The target is the basal-body rod modification protein FlgD from Kiloniellaceae.

Target sequence: MTIGSIANAASSNNSTTALNKLSNDLDSFLLILTTQLQNQDPLSPMDSSEFTNQLVQFANVEQAIQQSGYLENLVNLQKSNEVIGAVSYVGKTVEVDHNEFHKEADSGATLKYTLPEGARSATLLVMDDKNDVVSIVPVDAKTGEGSYEWDGKNASGDHFPSGAYSFQINAVDDNNNAIVEGVTYASSGKVTGVEYGDGKTILQMGSVQVDLSKVKAVTESSAQGS

Starting nanobody, numbered sequentially along the chain: EVQLVESGGGLVQPGGSLRLSCAASGFTLSFYIMAWFRQAPGKEREGVSGIQSLLGITYYADSVKGRFTISSDNAKNTVYLQMNSLRPEDTAVYYCARSRGLQFKKNFEDEMDYWGKGTLVTVSS

Predicted complex (target, then binder):
């Protein structure tokens, strides 16, 4: 075990893995050095060049660890600023590039999508949290942006339960063949909370969680009359 | 228990026809996409056709358009693949599969959660 091995490990890994490898390699180096001092072989004395090179490599590893630590602090500061900024969204309505949305007990939702060129017809499906289809709606197959106002009601005119829902578009081309790519989704909802975990800032939108990176627009929360 | 059982494979001469059947049990066809895949010797498995019977939407790979027709019989819980004008390059093991979702996607094979064991189709003179 040499200082060169420690330096290479530190330069080849992220800072947490590199620190673990450095700690293990340093312990091994100190053990070997101590053992050599205790049992010194007069026929193979330590070369001063080799010792100097290993000290230089150890210094290089320590500098790399320090630089990596500065980068981690900068990333953590940026994440803290991101969370602080995201907290200002609480109580506001955001539009997200996401196909899940929260339905309130007495309202529906605005469902936005884009269609690629070549769509001849398109159908929007709304599904509940068990992936059961609760609404089937033909929509305009126009290329580009489209919107559908889902009323959130069953055939009897009663609202579906509040909770998480999702939607998708099934489109076919002029050859009546399914279109398999080029459809995108957006939904809007009120932000009810913010969480940070696993390096990601998550918006809570009722019963739905969305990565902050998917936010497309922020608007003032509208006062909701029924 | 979800099961998919293919049948109808066999030996056929070029230009001939075969009809494959996929009998499904443990679920209702209309809530899923059902698909046919094939794997020729020494090649990767490829999608052939799919059907989403809720909306009557079908998908065909370019190599089989106009020759193959997918259909379903919801009363028998069975999906069919009618293969006409068969060519030697259609020789493969044909698999029936079920998707969890109701949308056809580019990475179609990755969406399948249950597979049949396959039925061999040989097109040879």
């Amino acid at each position: 075990m040499t200082i060169g091995s420690i330096a290479n490990a530190a330069s080849s890994n992220n800072s947490t893995t590199a620190l673990n490898k450095l700690s293990n390699d340093l312990d091994s180096f100190l053990l070997i050095l101590t053992t050599q001092l205790q049992n010194q072989d007069p026929l193979s004395p330590m070369d001063s060049s080799e010792f100097t090179n290993q000290l230089v490599q150890f210094a290089n590893v320590e500098q790399a660890i320090q630089q990596s630590g500065y980068l981690e602090n900068l990333v953590n500061l940026q994440k803290s600023n991101e969370v602080i900024g995201a907290v200002s969204y609480v109580g506001k309505t955001v539009e997200v590039d996401h196909n899940e949305f929260h339905k309130e007990a007495d309202s529906g939702a605005t469902l936005k999508y884009t269609l690629p060129e070549g769509a001849r017809s398109a159908t929007l499906l709304v599904m509940d949290d068990k992936n059961d289809v609760v609404s089937i709606v033909p929509v305009d197959a126009k290329t580009g942006e489209g919107s559908y106002e889902w009323d959130g009601k069953n055939a009897s005119g009663d609202h579906f339960p509040s909770g998480a829902y999702s939607f998708q578009i099934n489109a076919v081309d002029d050859n009546n063949n399914a279109i398999v790519e080029g459809v995108t989704y957006a939904s809007s909802g009120k932000v009810t909370g913010v969480e940070y975990g696993d390096g990601k800032t998550i918006l809570q939108m009722g019963s739905v969680q969305v990565d902050l990176s998917k936010v497309k627009a922020v608007t003032e929360s509208s006062a909701q009359g029924s | 228990e979800v099961q998919l059982v293919e049948s109808g494979g066999g030996l056929v001469q070029p230009g001939g026809s075969l009809r494959l059947s996929c009998a499904a049990s443990g679920f209702t066809l209309s809530f899923y996409i059902m698909a046919w895949f094939r794997q020729a010797p020494g090649k990767e498995r490829e999608g052939v056709s799919g059907i989403q019977s809720l909306l009557g939407i079908t998908y065909y790979a370019d190599s089989v358009k106009g020759r193959f027709t997918i259909s379903s019989d919801n009363a028998k819980n069975t999906v069919y693949l009618q293969m006409n004008s068969l060519r030697p390059e259609d020789t493969a093991v044909y698999y029936c599969a079920r998707s969890r979702g109701l949308q056809f996607k580019k990475n179609f094979e990755d969406e399948m959660d249950y597979w049949g064991k396959g039925t061999l189709v040989t097109v040879s003179s």

All structures and binding outcomes here were predicted by a computational model, and none was measured in an experiment.

## Design 1: L29G, T58K, D110K

In the binder's CDR2, T58 shared a backbone hydrogen bond with target A178, while L29 in CDR1 and D110 in CDR3 had no lasting contacts. The edited binder ranked better and became the working design. K58 kept the bond, and G29 and K110 remained unengaged. Binder F31 now met target D132 and V133, and L54 replaced L55 against target L125, suggesting an indirect benefit.

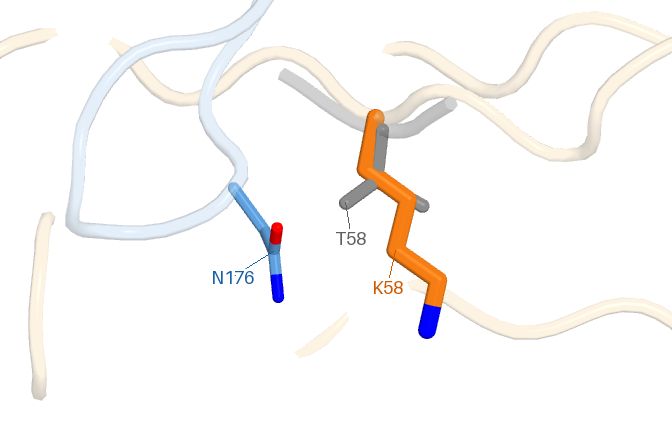
T58K near target N176, with the old side chain gray, the new one orange and the target blue. Each close-up shows one of several predicted models, with close polar atoms joined by dashes; the text counts only contacts that most of the models share.

## Design 2: L54I, I57S, L102F

In CDR2, L54 lay against target L125, V133 and I136, and I57 against target N170, V172 and A178. L102 in CDR3 touched target L125 and bonded through its backbone to target N170. Computed binding went down sharply. I54 kept the same partners, but S57 traded its packing for a hydrogen bond to target N170, and F102 left target L125. Lost nonpolar contact was a plausible cause.

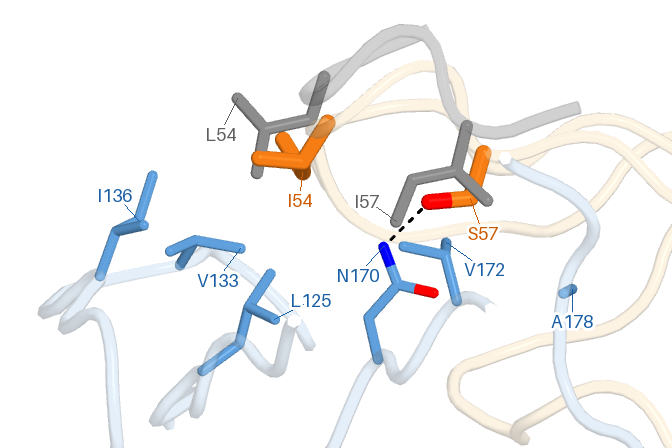
L54I and I57S with target L125, V133, I136, N170, V172 and A178.

## Design 3: L54N, L55V, F104M

L54 covered a hydrophobic patch, its neighbor L55 touched target T123, and F104 in CDR3 rested on target A178. This design ranked far worse. The model could not place it reliably, although polar asparagine may have suited the patch poorly.

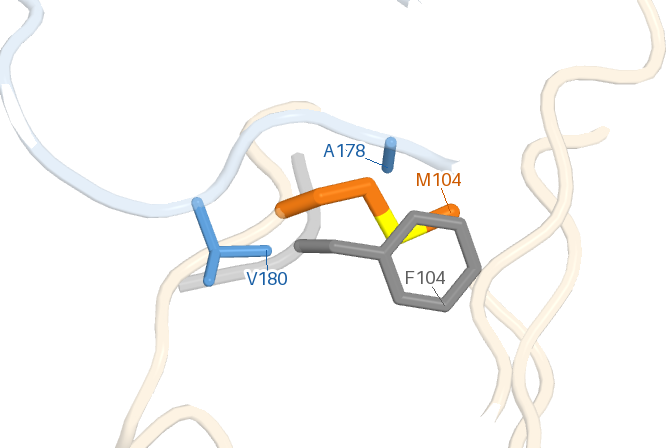
F104M beside target A178 and V180.

## Design 4: F31G, I57S, F104L

F31 in CDR1 leaned on target D132 and V133, while I57 and F104 both reached target A178. The edits were expected to reduce affinity greatly. L104 retained its contact, but G31 and S57 offered only hydrogen bonds, to target N131 and N170 respectively. These probably could not repay the loss of two bulky side chains.

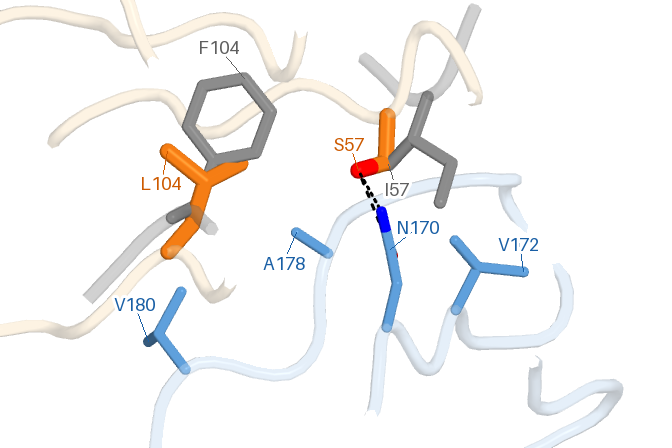
I57S and F104L with target N170, V172, A178 and V180.

## Design 5: F31M, L54W, F104L

F31 and L54 both touched target V133, and F104 met target A178. Computed binding went down steeply, and no dependable bound structure emerged. Tryptophan may have been too large for position 54, but there were no contacts to check this against.

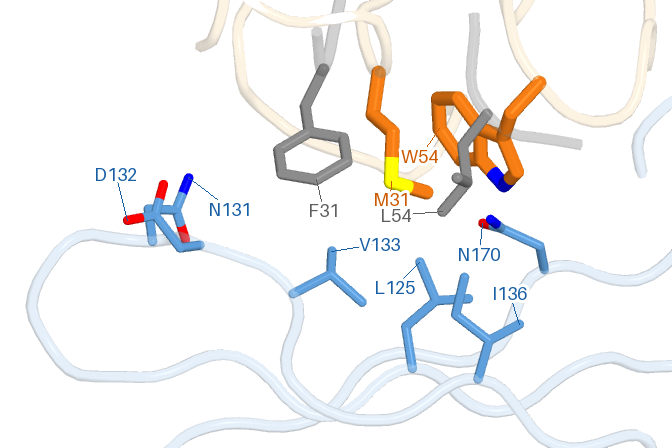
L54W and F31M among target L125, D132, V133 and I136.

## Design 6: F31W, K58G, F104L

F31 lay on target D132 and V133, while the K58 backbone and F104 side chain engaged target A178. The result ranked far worse. Both contacts with target A178 survived, but W31 touched only target V133, and framework Y60 lost its backbone bond to target N177. Flexible glycine may have loosened that stretch of the binder.

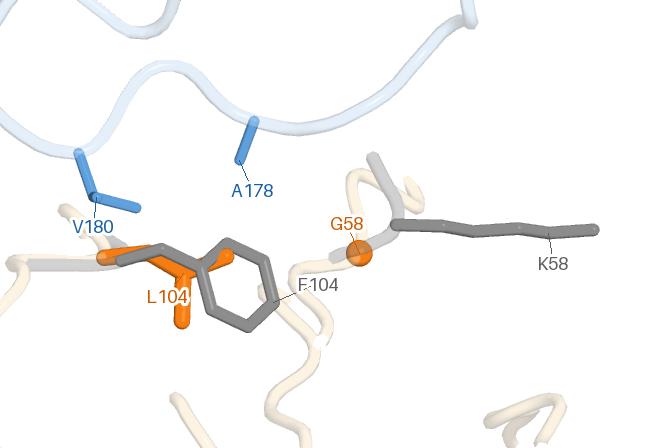
F104L and K58G near target A178 and V180.

## Design 7: K58R, K105S, K106E

K58 bonded to target A178. In CDR3, K105 grazed target V180, while K106 bonded to that residue's backbone and formed a salt bridge with target E181. These edits were expected to reduce affinity substantially. R58 added hydrogen bonds to target N175 and N176, but E106 lost the backbone bond and brought a negative charge beside target E181. Turning attraction into repulsion probably outweighed the additions.

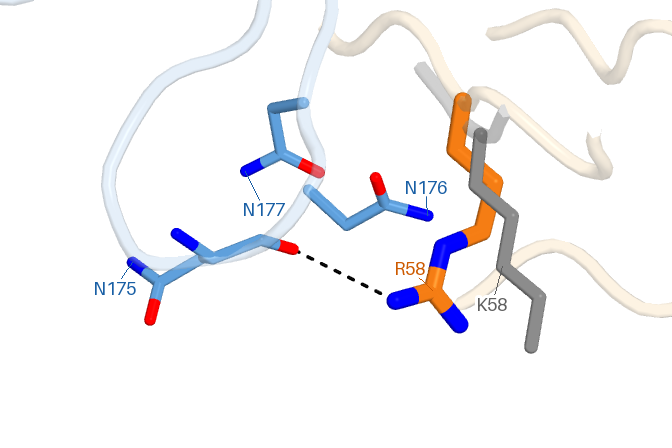
K58R beside target N175, N176 and N177.

## Design 8: S30R, F31Y, E111D

F31 rested on target D132 and V133, whereas S30 in CDR1 and E111 in CDR3 had no consistent partners. Computed binding went up, and all three edits entered the working design. Y31 kept the same contacts, and R30 and D111 acquired none. Tyrosine adds a hydroxyl that could suit a polar loop, but the contacts did not explain the gain.

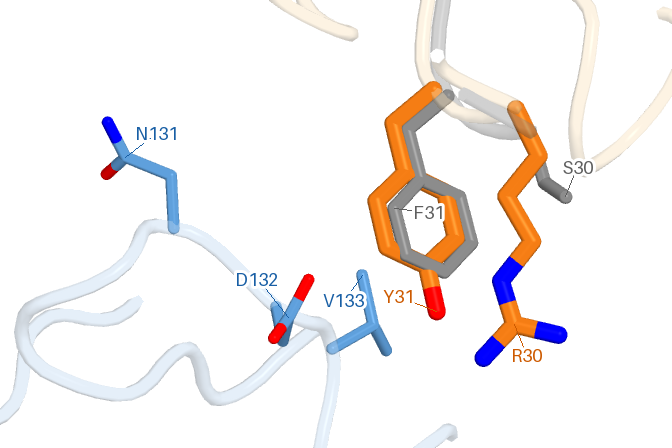
F31Y and S30R near target N131, D132 and V133.

## Design 9: Y31K, I57T, F104G

Y31 touched target D132 and V133, I57 spanned target N170, V172 and A178, and F104 also met target A178. This combination ranked far worse. The binder shifted, K31 held only target V133, and T57 and G104 hydrogen-bonded to target N170 and Y185 respectively. With L54 also leaving target L125 and I136, thinner hydrophobic packing may have contributed.

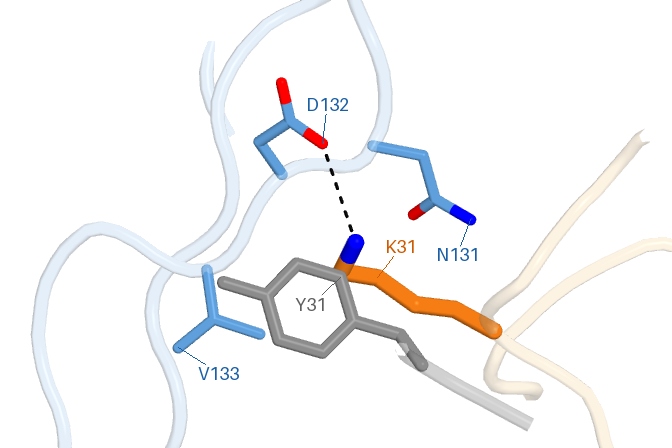
Y31K beside target N131, D132 and V133.

## Design 10: Y59L, L102G, F104D

Y59 in CDR2 covered target V180, L102 met target L125, and F104 met target A178. Computed binding went far down, and the binder's placement was uncertain. Removing so much side-chain bulk at once may have left too little to anchor it.

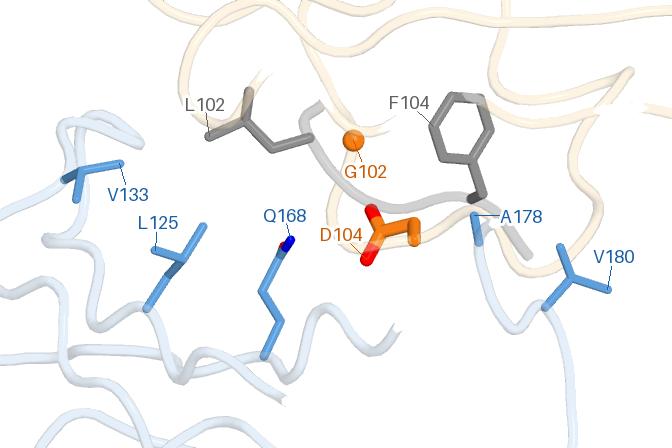
L102G and F104D, overlaid on the earlier pose, with target L125, Q168, A178 and V180.

## Design 11: L54G, L55I, Y59K

L54 contacted target L125, V133 and I136, L55 reached target T123 and N170, and Y59 lay on target V180. Together the edits were expected to reduce affinity severely. No trustworthy complex was predicted, but glycine and charged lysine were plausibly poor replacements against nonpolar surfaces.

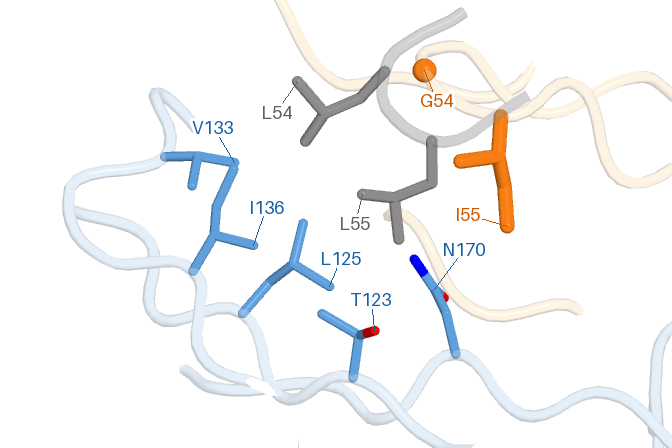
L55I and L54G with target T123, L125, V133, I136 and N170.

## Design 12: L54K, Y59E, L102Y

L54 and L102 shared target L125, and Y59 sat against target V180. The design ranked much worse and had no well-defined binding position. One possible reason was the cost of pulling charged groups out of water to face hydrophobic residues.

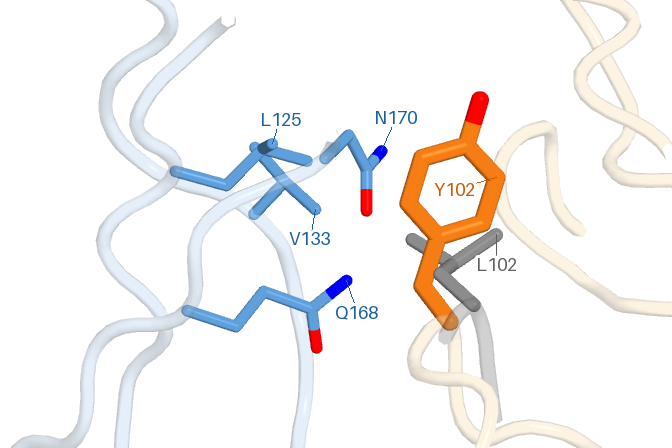
L102Y near target L125, V133, Q168 and N170.

## Design 13: L54V, L55S, F104I

The two leucines covered a surface including target T123, L125 and V133, while F104 touched target A178. Computed binding went down by a wide margin. The model gave no reliable arrangement, so it was only a guess that the shorter CDR2 side chains failed to reach their partners.

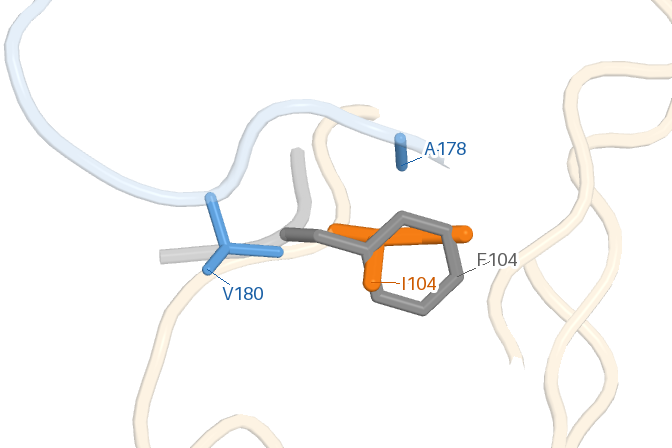
F104I beside target A178 and V180.

## Design 14: K58H, L102F, F104S

The K58 backbone and F104 ring engaged target A178, and L102 lay on target L125. This design ranked better and became the working design.

H58 preserved the backbone bond as the binder settled into a new position. F102 lay against target V180, its backbone bonding to target N99 and Q168. S104 touched target T184 and hydrogen-bonded to target D97 and the backbone of target Y185. R30 gained backbone bonds to target N131 and D132, and Y31 took over target L125 from L54.

Small, polar serine may have let CDR3 move toward new hydrogen-bonding partners. No edit could be credited alone, and L102F had also appeared in the much poorer design 2.

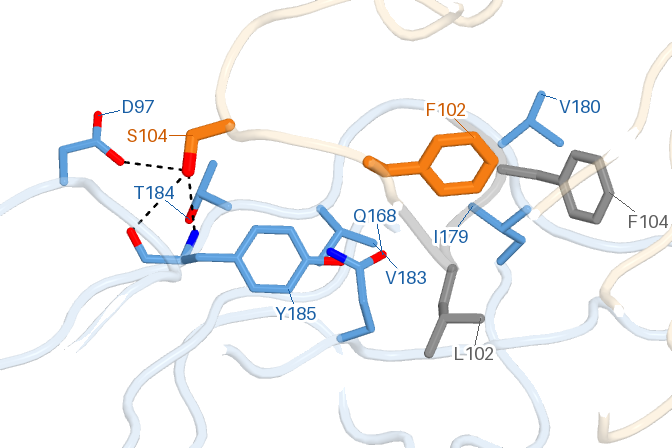
L102F and F104S, with the old binder overlaid on the new pose, near target D97, Q168, V180, T184 and Y185.

## Design 15: G29N, Q52Y, L54Y

G29 brushed target K130, N131 and D132, Q52 in CDR2 touched and hydrogen-bonded to target N170, and L54 met target V133. The edits were expected to reduce affinity sharply. The binder could not be placed with confidence, perhaps because two added rings crowded CDR2.

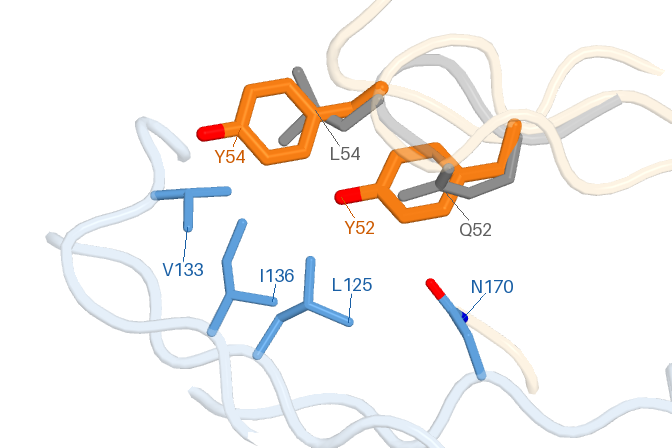
L54Y and Q52Y, overlaid on the earlier pose, with target L125, V133, I136 and N170.

## Design 16: Y31I, S104L, F108L

Y31 nestled among target L125, M127, V133, Q168 and N170, and S104 bonded to target D97 and Y185. F108 in CDR3 covered target V180, with a backbone bond to target E181. Computed binding went down greatly. The binder shifted, leaving I31 just skimming target V133, L104 against target A178, and L108 disengaged. Losing both rings and the serine's bonds probably undid the arrangement from design 14.

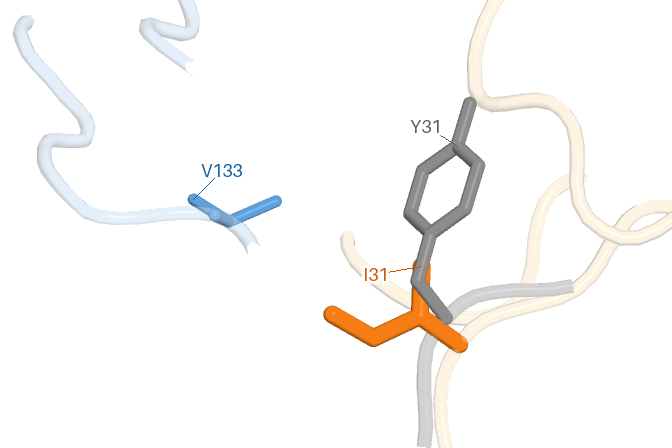
Y31I near target V133, with the old binder overlaid on the new pose.

## What the predictions favored

Design 14 was the best overall, ranking far better than the start with a confidently predicted interface. It carried L29G, S30R, F31Y, T58H, L102F, F104S, D110K and E111D.

Final sequence: EVQLVESGGGLVQPGGSLRLSCAASGFTGRYYIMAWFRQAPGKEREGVSGIQSLLGIHYYADSVKGRFTISSDNAKNTVYLQMNSLRPEDTAVYYCARSRGFQSKKNFEKDMDYWGKGTLVTVSS

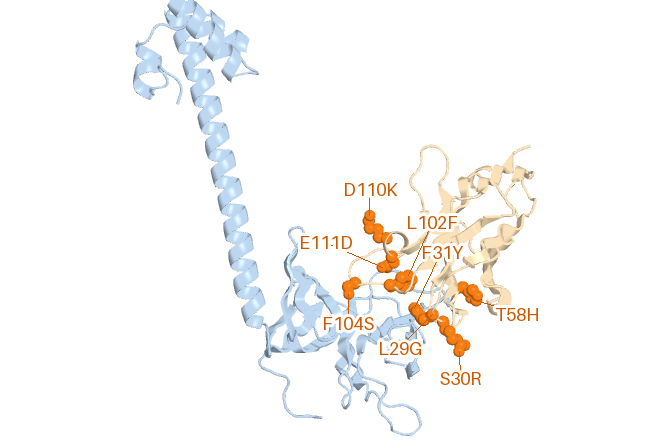
The final complex, with the target pale blue, the binder pale orange and side chains differing from the start as orange spheres.

Because edits always came in threes, preferences at single positions remained inferences. In CDR1, the predictions favored tyrosine at 31, whose ring covered target L125, M127 and V133 while its hydroxyl bonded to target N170. In CDR2, they favored keeping polar Q52 beside target N170, leucines at 54 and 55 against target V133 and T123, I57 against target V172 and A178, and aromatic Y59 on target V180. Binder positions 30, 58 and 60 bonded through their backbones, so local shape probably mattered more there than a particular side chain.

In CDR3, the favored combination placed F102 and F108 on target V180, with small, polar S104 and positively charged K105 engaging target D97.

The predictions disfavored designs that replaced L54, put small polar residues at 57, removed or enlarged the ring at 31, set charges against hydrophobic patches, or placed an acidic residue beside target E181.